User: The target is Gp07 from Naesvirus, possibly just one domain of it: MSVTRRGLTLPKDRYKSMSVKAGVLAGATYPDESGKKLADGTILKKDPRAGLPVAMIAMALNYGTSKLPARPFMEKTIADRSAEWIKGLTVMMTMGYDAEVAMGQIGQAMKDDIKTTISEWPADNNADWAGKKGFNHGLIWTSHLLNSIEQEIVK

The starting minibinder is: NKNLAYFGAGASISMEDILENSIDKLEDRIEDLEENDGDEDIIEEAEELIERTEKVLEQYGKDPEKEPDDEEIKDILKKANEIISEDYEANQ

Backbone model:
């Protein structure tokens, strides 16, 4: 046992870890769109998203369900951009920026890159849903997912 | 003070990530120098810098009691960049 009666034996010189993360706001929920007139003239009787966490719906969109194809926007963004995020942070540090300042700027880039992936997602809705929305664009109907993407520094 | 939900690996970058990337780049540089009969003094500098960087990495952990030595980290990254960058134009 590393803890003894002579005193605490703890690892010395432990650095405070710092990271930057980008994802979906934990407290975000969908408003109730029931009663909305859809583009095909029909009325949405019950909004199945109402009151649900945006993060829960984001997981279902990203991984897919038995009823929804996977639209892995998070994995795609990381695969496309993570090397550039690491490079950007490294360059800023070599230029003399404080780590927290550099991470704040990289976090904004990560947020923007996730939002760009969502905004540029292919027109992959089925025809019936596209007709009801009035447009065809995967991941977007009311833009609540897009608008719930944020970043934070974690210490 | 935002709180974010994450799924899968999430989009996350840490100070450890950039230090580990620096080690990877230095290792690539050493391999390139060894394959091309490069300056052995540069190889030794790169090896020493890797050890220095690994020492910093070992200090990271849960519940830290002190702030990282930002000047040590900046110096490591600057020196690594100097070693890595000397051959970029040579490979074109």
């Amino acid at each position: 046992m590393s803890v003894t009666r002579r005193g605490l034996t703890l690892p010395k010189d432990r650095y405070k870890s710092m990271s930057v993360k980008a994802g979906v706001l934990a407290g975000a929920t969908y408003p109730d769109e029931s009663g909305k007139k859809l583009a095909d003239g029909t009325i949405l009787k019950k909004d199945p998203r109402a009151g649900l966490p945006v993060a829960m719906i984001a997981m279902a969109l990203n991984y897919g369900t038995s009823k929804l194809p996977a639209r892995p926007f998070m994995e795609k963004t990381i695969a496309d951009r993570s090397a550039e995020w690491i490079k950007g942070l490294t360059v800023m540090m070599t230029m003399g920026y404080d780590a927290e300042v550099a991470m704040g700027q990289i976090g904004q880039a990560m947020k923007d890159d996730i939002k760009t992936t969502i905004s540029e997602w292919p027109a992959d809705n089925n025809a019936d849903w596209a007709g009801k929305k009035g447009f065809n664009h995967g991941l977007i109907w009311t833009s609540h997912l897009l608008n719930s993407i944020e970043q934070e520094i974690v210490k | 003070n935002k709180n974010l939900a994450y799924f899968g690996a999430g989009a996350s970058i840490s100070m450890e990530d950039i230090l580990e990337n620096s080690i990877d780049k230095l290792e690539d540089r050493i391999e390139d120098l060894e394959e091309n009969d490069g300056d052995e003094d540069i190889i030794e500098e790169a090896e020493e810098l890797i050890e220095r960087t690994e020492k910093v990495l070992e200090q990271y952990g849960k519940d830290p009691e002190k702030e990282p030595d930002d000047e040590e980290i900046k110096d490591i990254l600057k020196k690594a960049n100097e070693i890595i960058s000397e051959d970029y134009e040579a490979n074109q």

Expert: All structures here are predicted, and each mutation's effect is inferred from a model's rating of the interface rather than measured.

User: What do V56M, K74H and L77H do to the binder?

Expert: The mutant ranks far lower than the start, which remains the running best. Originally, Val56 in the binder's second helix rests against target Tyr15. In its third helix, Lys74 forms a salt bridge with target Asp98 and a hydrogen bond to Gly96, while Leu77 touches target Met93. Histidine is usually uncharged and more polar than leucine, so it may suit neither role, but the mutant has no reliable placement to check.

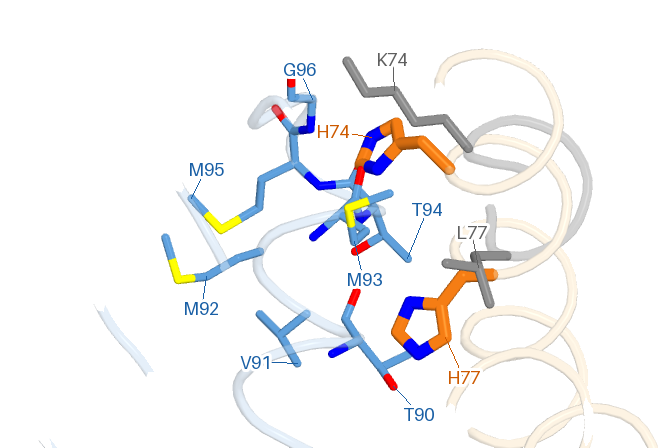
K74H and L77H, overlaid on the earlier pose near target Met93, Thr94 and Gly96, with old side chains gray, new ones orange and target residues blue. Throughout, dashed lines are the polar contacts of just the one model drawn; the text counts only contacts that most of the models share.

User: What about F7Q?

Expert: It is predicted to be harmless, though no improvement, so it is not kept. Phe7, in the binder's opening loop, lies against a largely hydrophobic target patch including Val24, Met59, Tyr63 and Met74. Glutamine makes no consistent contact there. The ring looks important, yet appears dispensable.

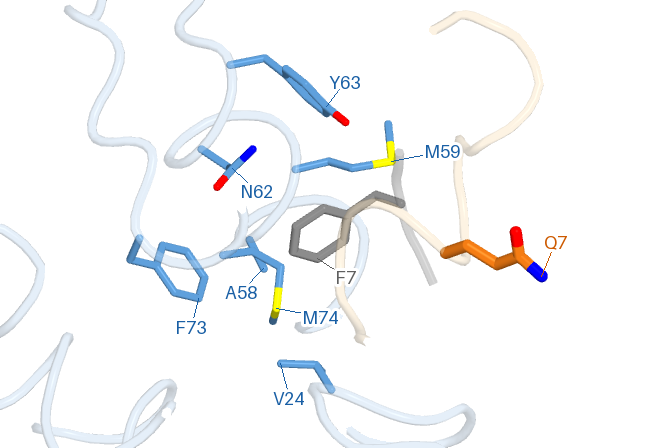
F7Q beside target Val24, Met59, Tyr63 and Met74.

User: And A11G, M15N and K66I?

Expert: They are computed to be highly unfavorable and are dropped. Binder loop residue Ala11 sits against target Ala22, Ile78 and Trp85; Met15, in the first helix, meets target Met93, Ala99 and Met103; and loop residue Lys66 pairs with target Asp13. The mutant finds no convincing pose. Lost hydrophobic packing or the lost charge could be responsible.

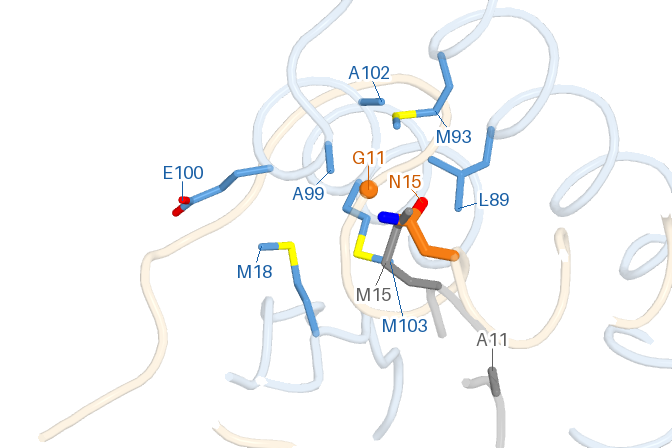
A11G and M15N, overlaid on the earlier pose near target Met18, Met93, Ala99 and Met103.

User: How do Y6N, A11P and S12E fare?

Expert: This mutant outperforms the start in silico and becomes the running best. Binder Pro11 keeps alanine's backbone hydrogen bond to target Ala22 and extends its packing to Met110 and Ile114. On the binder's strand, Glu12 still touches target Lys21 and adds a hydrogen bond to Ser19. Binder loop position 6 gives up target Lys21 and only grazes Met59. Proline may fill the hydrophobic site better while stiffening the loop, but the three share the credit.

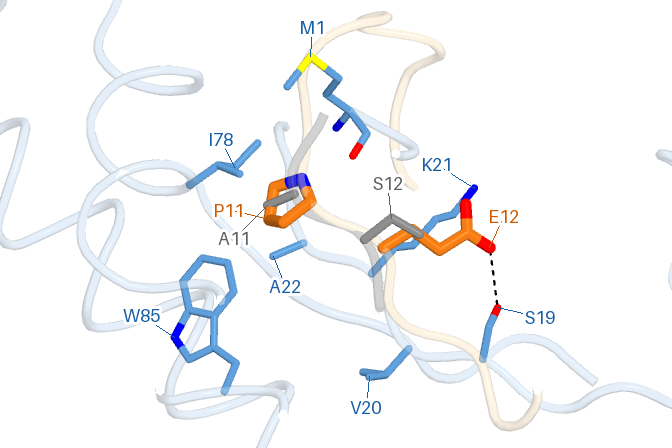
A11P and S12E near target Ser19, Lys21, Ala22, Ile78 and Trp85.

User: What happens with L4Q, F7W and E67R?

Expert: The mutant ranks level with the running best, which stays. All three lie in binder loops. Leu4 covers target Lys21, Leu25, Glu150 and their neighbors, whereas glutamine only brushes the surface. Trp7 adds target Tyr63 and Phe73 to phenylalanine's contacts, and Arg67 reaches target Tyr15, where glutamate had no stable partner. The pose shifts, breaking backbone bonds to target Val24 and Ala26, so gains and losses may cancel.

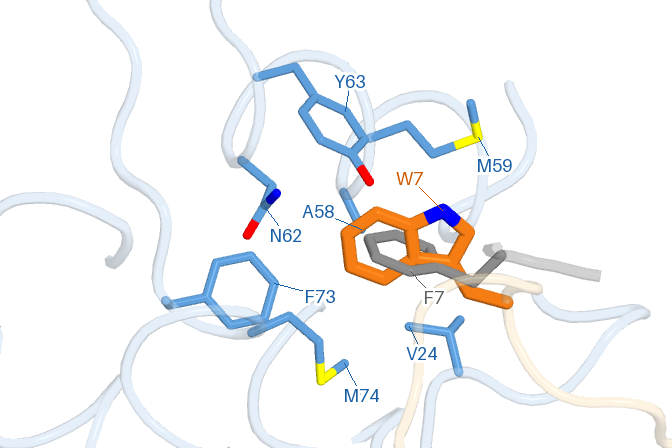
F7W among target Val24, Met59, Tyr63 and Phe73.

User: What does M15L do?

Expert: It is predicted to be helpful and is carried forward. Binder Leu15 retains the backbone bond to target Met18 and the contact with Met103, while trading Met93 for packing against Met18 and Ala99. Binder Ser14 and Glu16 also gain contact with target Lys16. Leucine, similarly hydrophobic but branched and less flexible, probably fits this site more snugly.

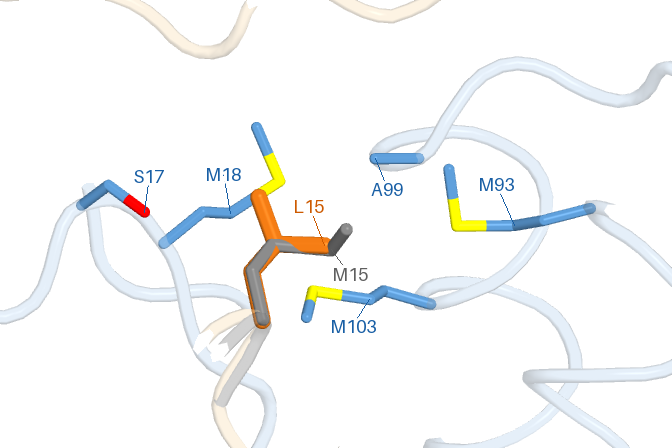
M15L beside target Met18, Met93, Ala99 and Met103.

User: How about L15T, D70P and E71I?

Expert: The mutant underperforms badly in silico and is discarded. Binder Thr15 keeps its backbone bond but, being smaller and more polar, packs only against target Met103. In the binder's third helix, Pro70 loses aspartate's hydrogen bond to target Ala99 and touches Arg14 and Tyr15 instead, while Ile71 has no lasting contact. Removing two negative charges near target Asp98 apparently does not make up for these losses.

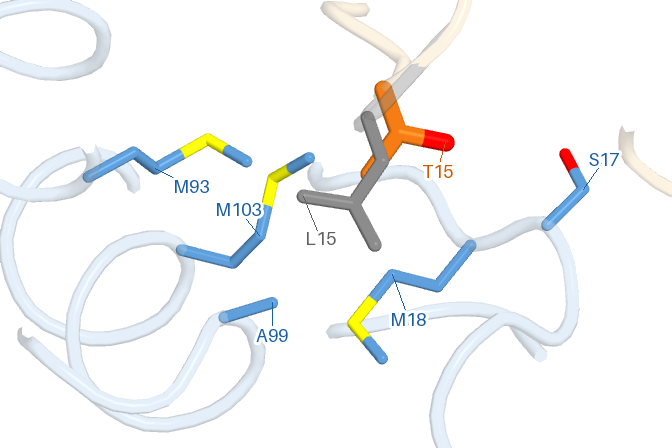
L15T near target Met18, Ala99 and Met103.

User: And A5V, E12I and L57E?

Expert: The result is far inferior by the score, so the running best holds. Binder loop residue Val5 keeps alanine's contacts and adds target Ala55. Ile12 still touches target Ser19 and Lys21, but cannot make glutamate's hydrogen bond or complement the lysine's charge. In the binder's second helix, Glu57 loses leucine's backbone bond to target Arg14. Either loss could contribute.

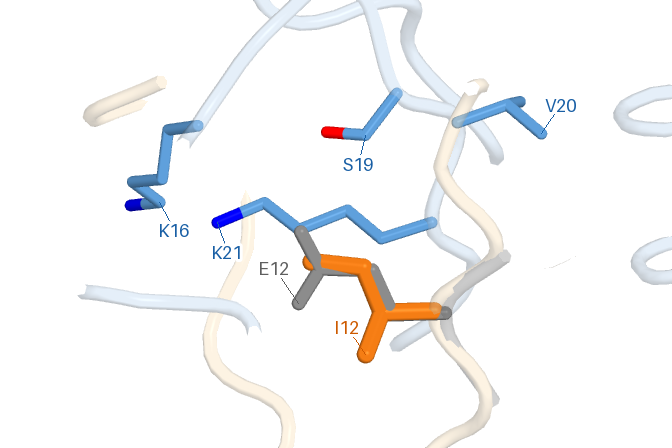
E12I next to target Ser19, Val20 and Lys21.

User: What is the effect of I13A?

Expert: It is predicted to be very harmful and is not kept. Ile13, on the binder's strand, pairs its backbone with target Val20 and presses its side chain against Trp85, Ile86 and Met110. With alanine, the binder adopts a different pose, in which this residue just skims target Leu61 and Leu68. This single mutation suggests that isoleucine's hydrophobic bulk anchors the strand.

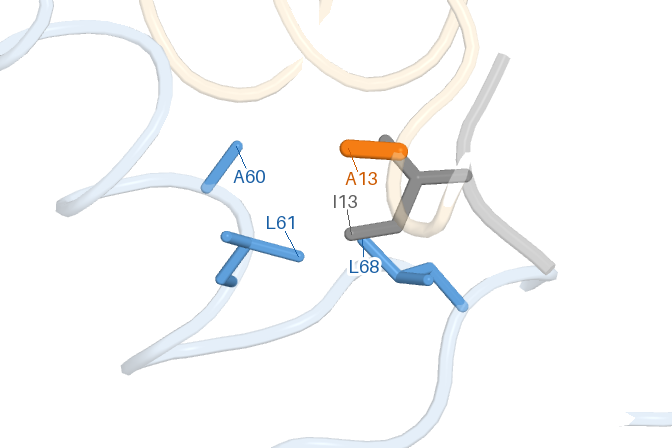
I13A, with the old binder overlaid on the new pose, near target Ala60, Leu61 and Leu68.

User: What about L15M, I23V and D70L?

Expert: The mutant ranks lower and is set aside. Binder Met15 regains target Met93 but gives up packing on Met18 and Ala99, undoing the earlier favorable swap. Val23, in the binder's first helix, loses isoleucine's contact with target Arg6. Binder Leu70 touches target Ala99 without aspartate's hydrogen bond. The return to methionine plausibly explains some of the drop.

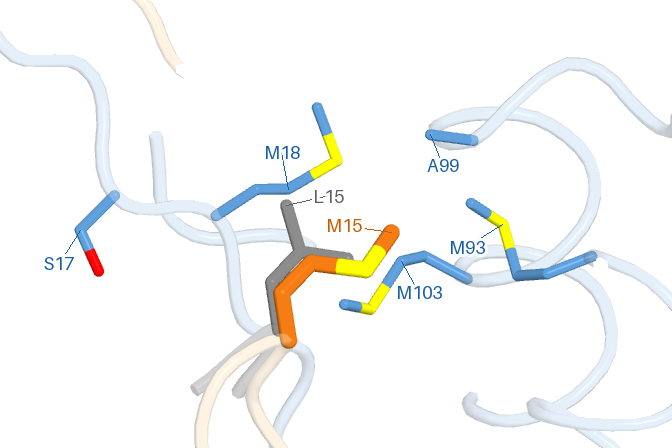
L15M beside target Met18, Met93, Ala99 and Met103.

User: How do K2L, P11G and E12G compare?

Expert: They are computed to be strongly unfavorable, leaving the running best unchanged. Lys2, near the binder's tip, has only a faint contact with target Glu152. The glycines remove proline's packing around target Trp85 and glutamate's bond to Ser19, and probably loosen the approach to the binder's strand. No dependable pose emerges to confirm this.

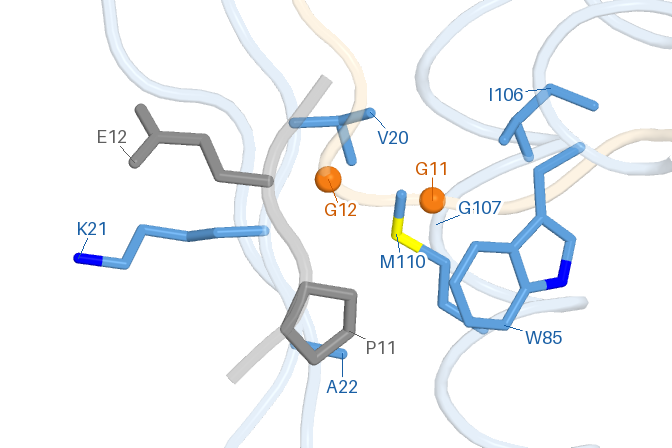
P11G and E12G, overlaid on the earlier pose near target Lys21, Ala22, Trp85 and Met110.

User: And I18V, L57F and K78S?

Expert: This mutant is inferior by the score and is dropped. Val18, in the binder's first helix, keeps target Leu89 and adds Thr90. Binder Phe57 exchanges the backbone bond to target Arg14 for contact with Leu10, and third-helix Ser78 grazes target Thr94 as lysine did. Elsewhere, binder Ile13 loses target Met110, and a salt bridge to target Arg6 gives way to one with Arg5. These contacts offer no clear explanation.

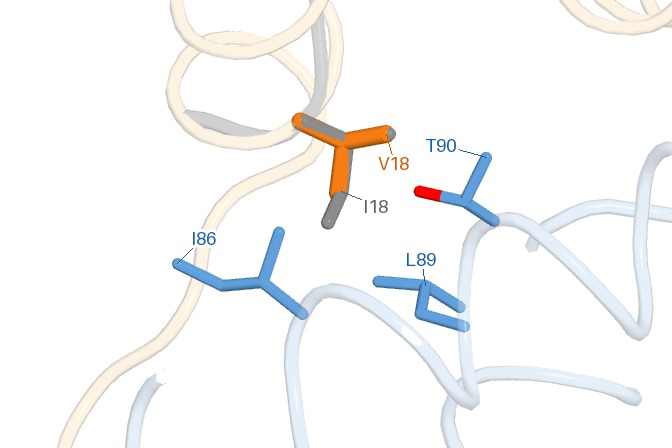
I18V near target Ile86, Leu89 and Thr90.

User: What happens with I13L, L15Y and L77M?

Expert: The mutant ranks much lower and is not retained. The binder leaves its site around target Trp85, Met93 and Met103: Leu13 now meets target Ala60, Leu61 and Leu68, Tyr15 meets target Lys46 and Pro48, and Met77 meets target Leu52, Pro53 and Met56. Leucine may have the wrong shape for position 13, or tyrosine may be too large for position 15.

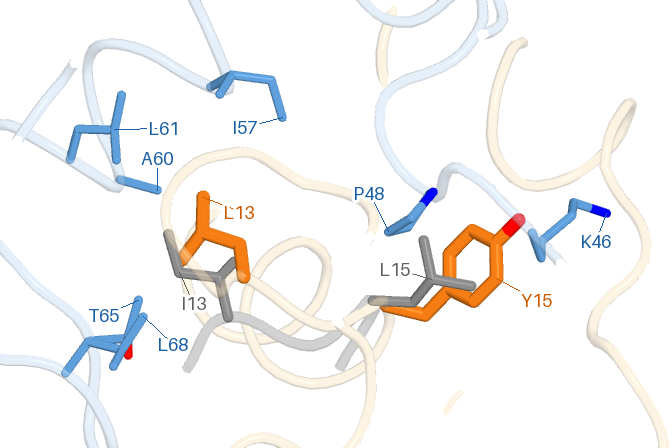
I13L and L15Y, with the old binder overlaid on the new pose, near target Lys46, Pro48, Leu61 and Leu68.

User: How about A9G, D70E and I84L?

Expert: The mutant is superior by the score and becomes the running best. Binder loop residue Gly9 loses alanine's backbone bond to target Tyr63 and makes only light contacts. Binder Glu70 keeps the bond to target Ala99 and packs against it, though it remains near the like-charged Asp98. Third-helix position 84 has no steady target contact either way. Binder Lys74 gains a hydrogen bond to the backbone of target Tyr97, so that helix may sit better, but no single mutation can be credited.

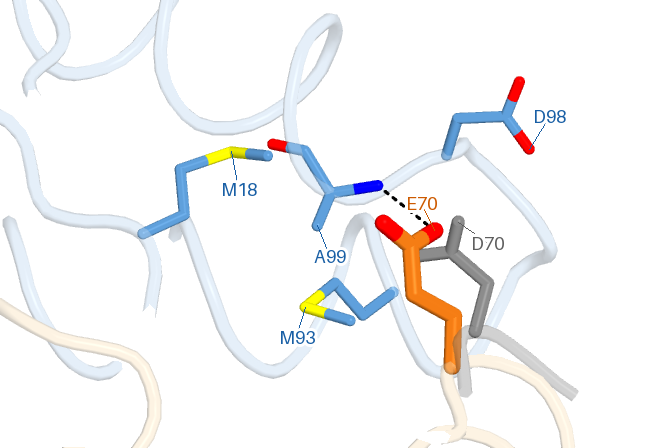
D70E near target Met93, Asp98 and Ala99.

User: What do F7D, I13M and L15Y do?

Expert: They are predicted to be severely harmful and are discarded. The binder again moves: Asp7 leaves the hydrophobic patch for a salt bridge with target Lys133, Met13 abandons target Trp85 for Leu61 and Leu68, and Tyr15 leaves target Met103 for Pro48 and Leu52. Since position 7 tolerated glutamine, the other two mutations are likelier causes, although a charge there could also matter.

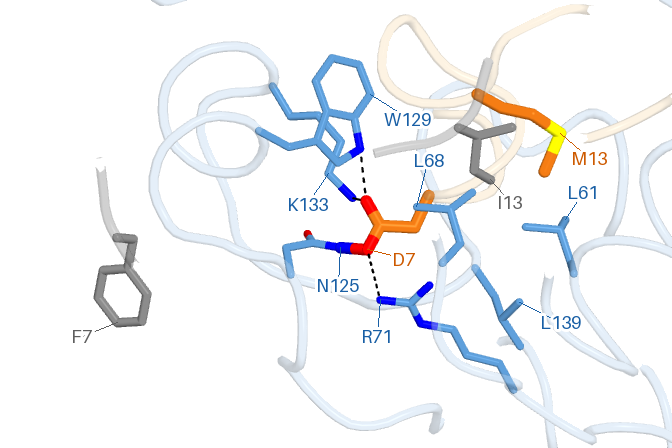
F7D and I13M, with the old binder overlaid on the new pose, near target Leu61, Leu68, Trp129 and Lys133.

User: Which design is best overall, and what does this target want?

Expert: The best carries Y6N, A9G, A11P, S12E, M15L, D70E and I84L, and ranks far higher than the start, with a confidently predicted interface: NKNLANFGGGPEISLEDILENSIDKLEDRIEDLEENDGDEDIIEEAEELIERTEKVLEQYGKDPEKEPDEEEIKDILKKANEILSEDYEANQ

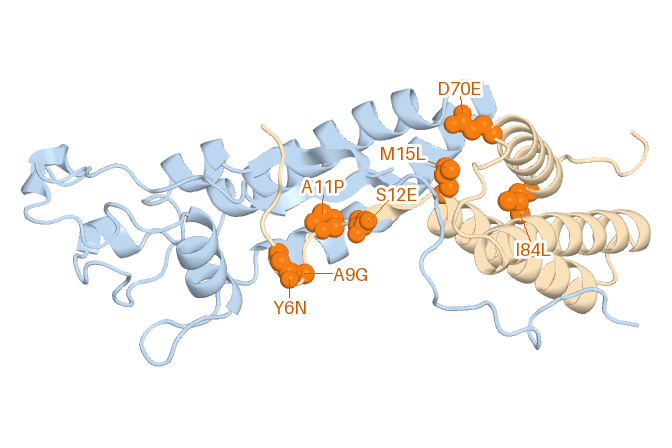
The final complex, with the target pale blue, the binder pale orange and side chains that differ from the start as orange spheres.

The predictions favor a binder whose positions 11, 13 and 15 form backbone hydrogen bonds with target Ala22, Val20 and Met18 while presenting well-fitted hydrophobic side chains. The clearest preferences are isoleucine at 13, against target Trp85, Ile86 and Met110, and leucine at 15, against target Ala99 and Met103. Proline at 11 and glutamate at 12, facing target Ser19 and Lys21, also look favorable, though they were introduced together.

On less direct evidence, the binder's third helix benefits from a hydrogen-bonding side chain at 70 for target Ala99, a positive charge at 74 for target Asp98, and a hydrophobic residue at 77 for target Met93. Binder position 7 is forgiving despite its extensive contacts.

The predictions argue against shrinking binder Ile13 to alanine. With less certainty, since these came in combinations, they also disfavor other replacements for Ile13, glycine at 11 or 12, and small polar or bulky aromatic side chains at 15.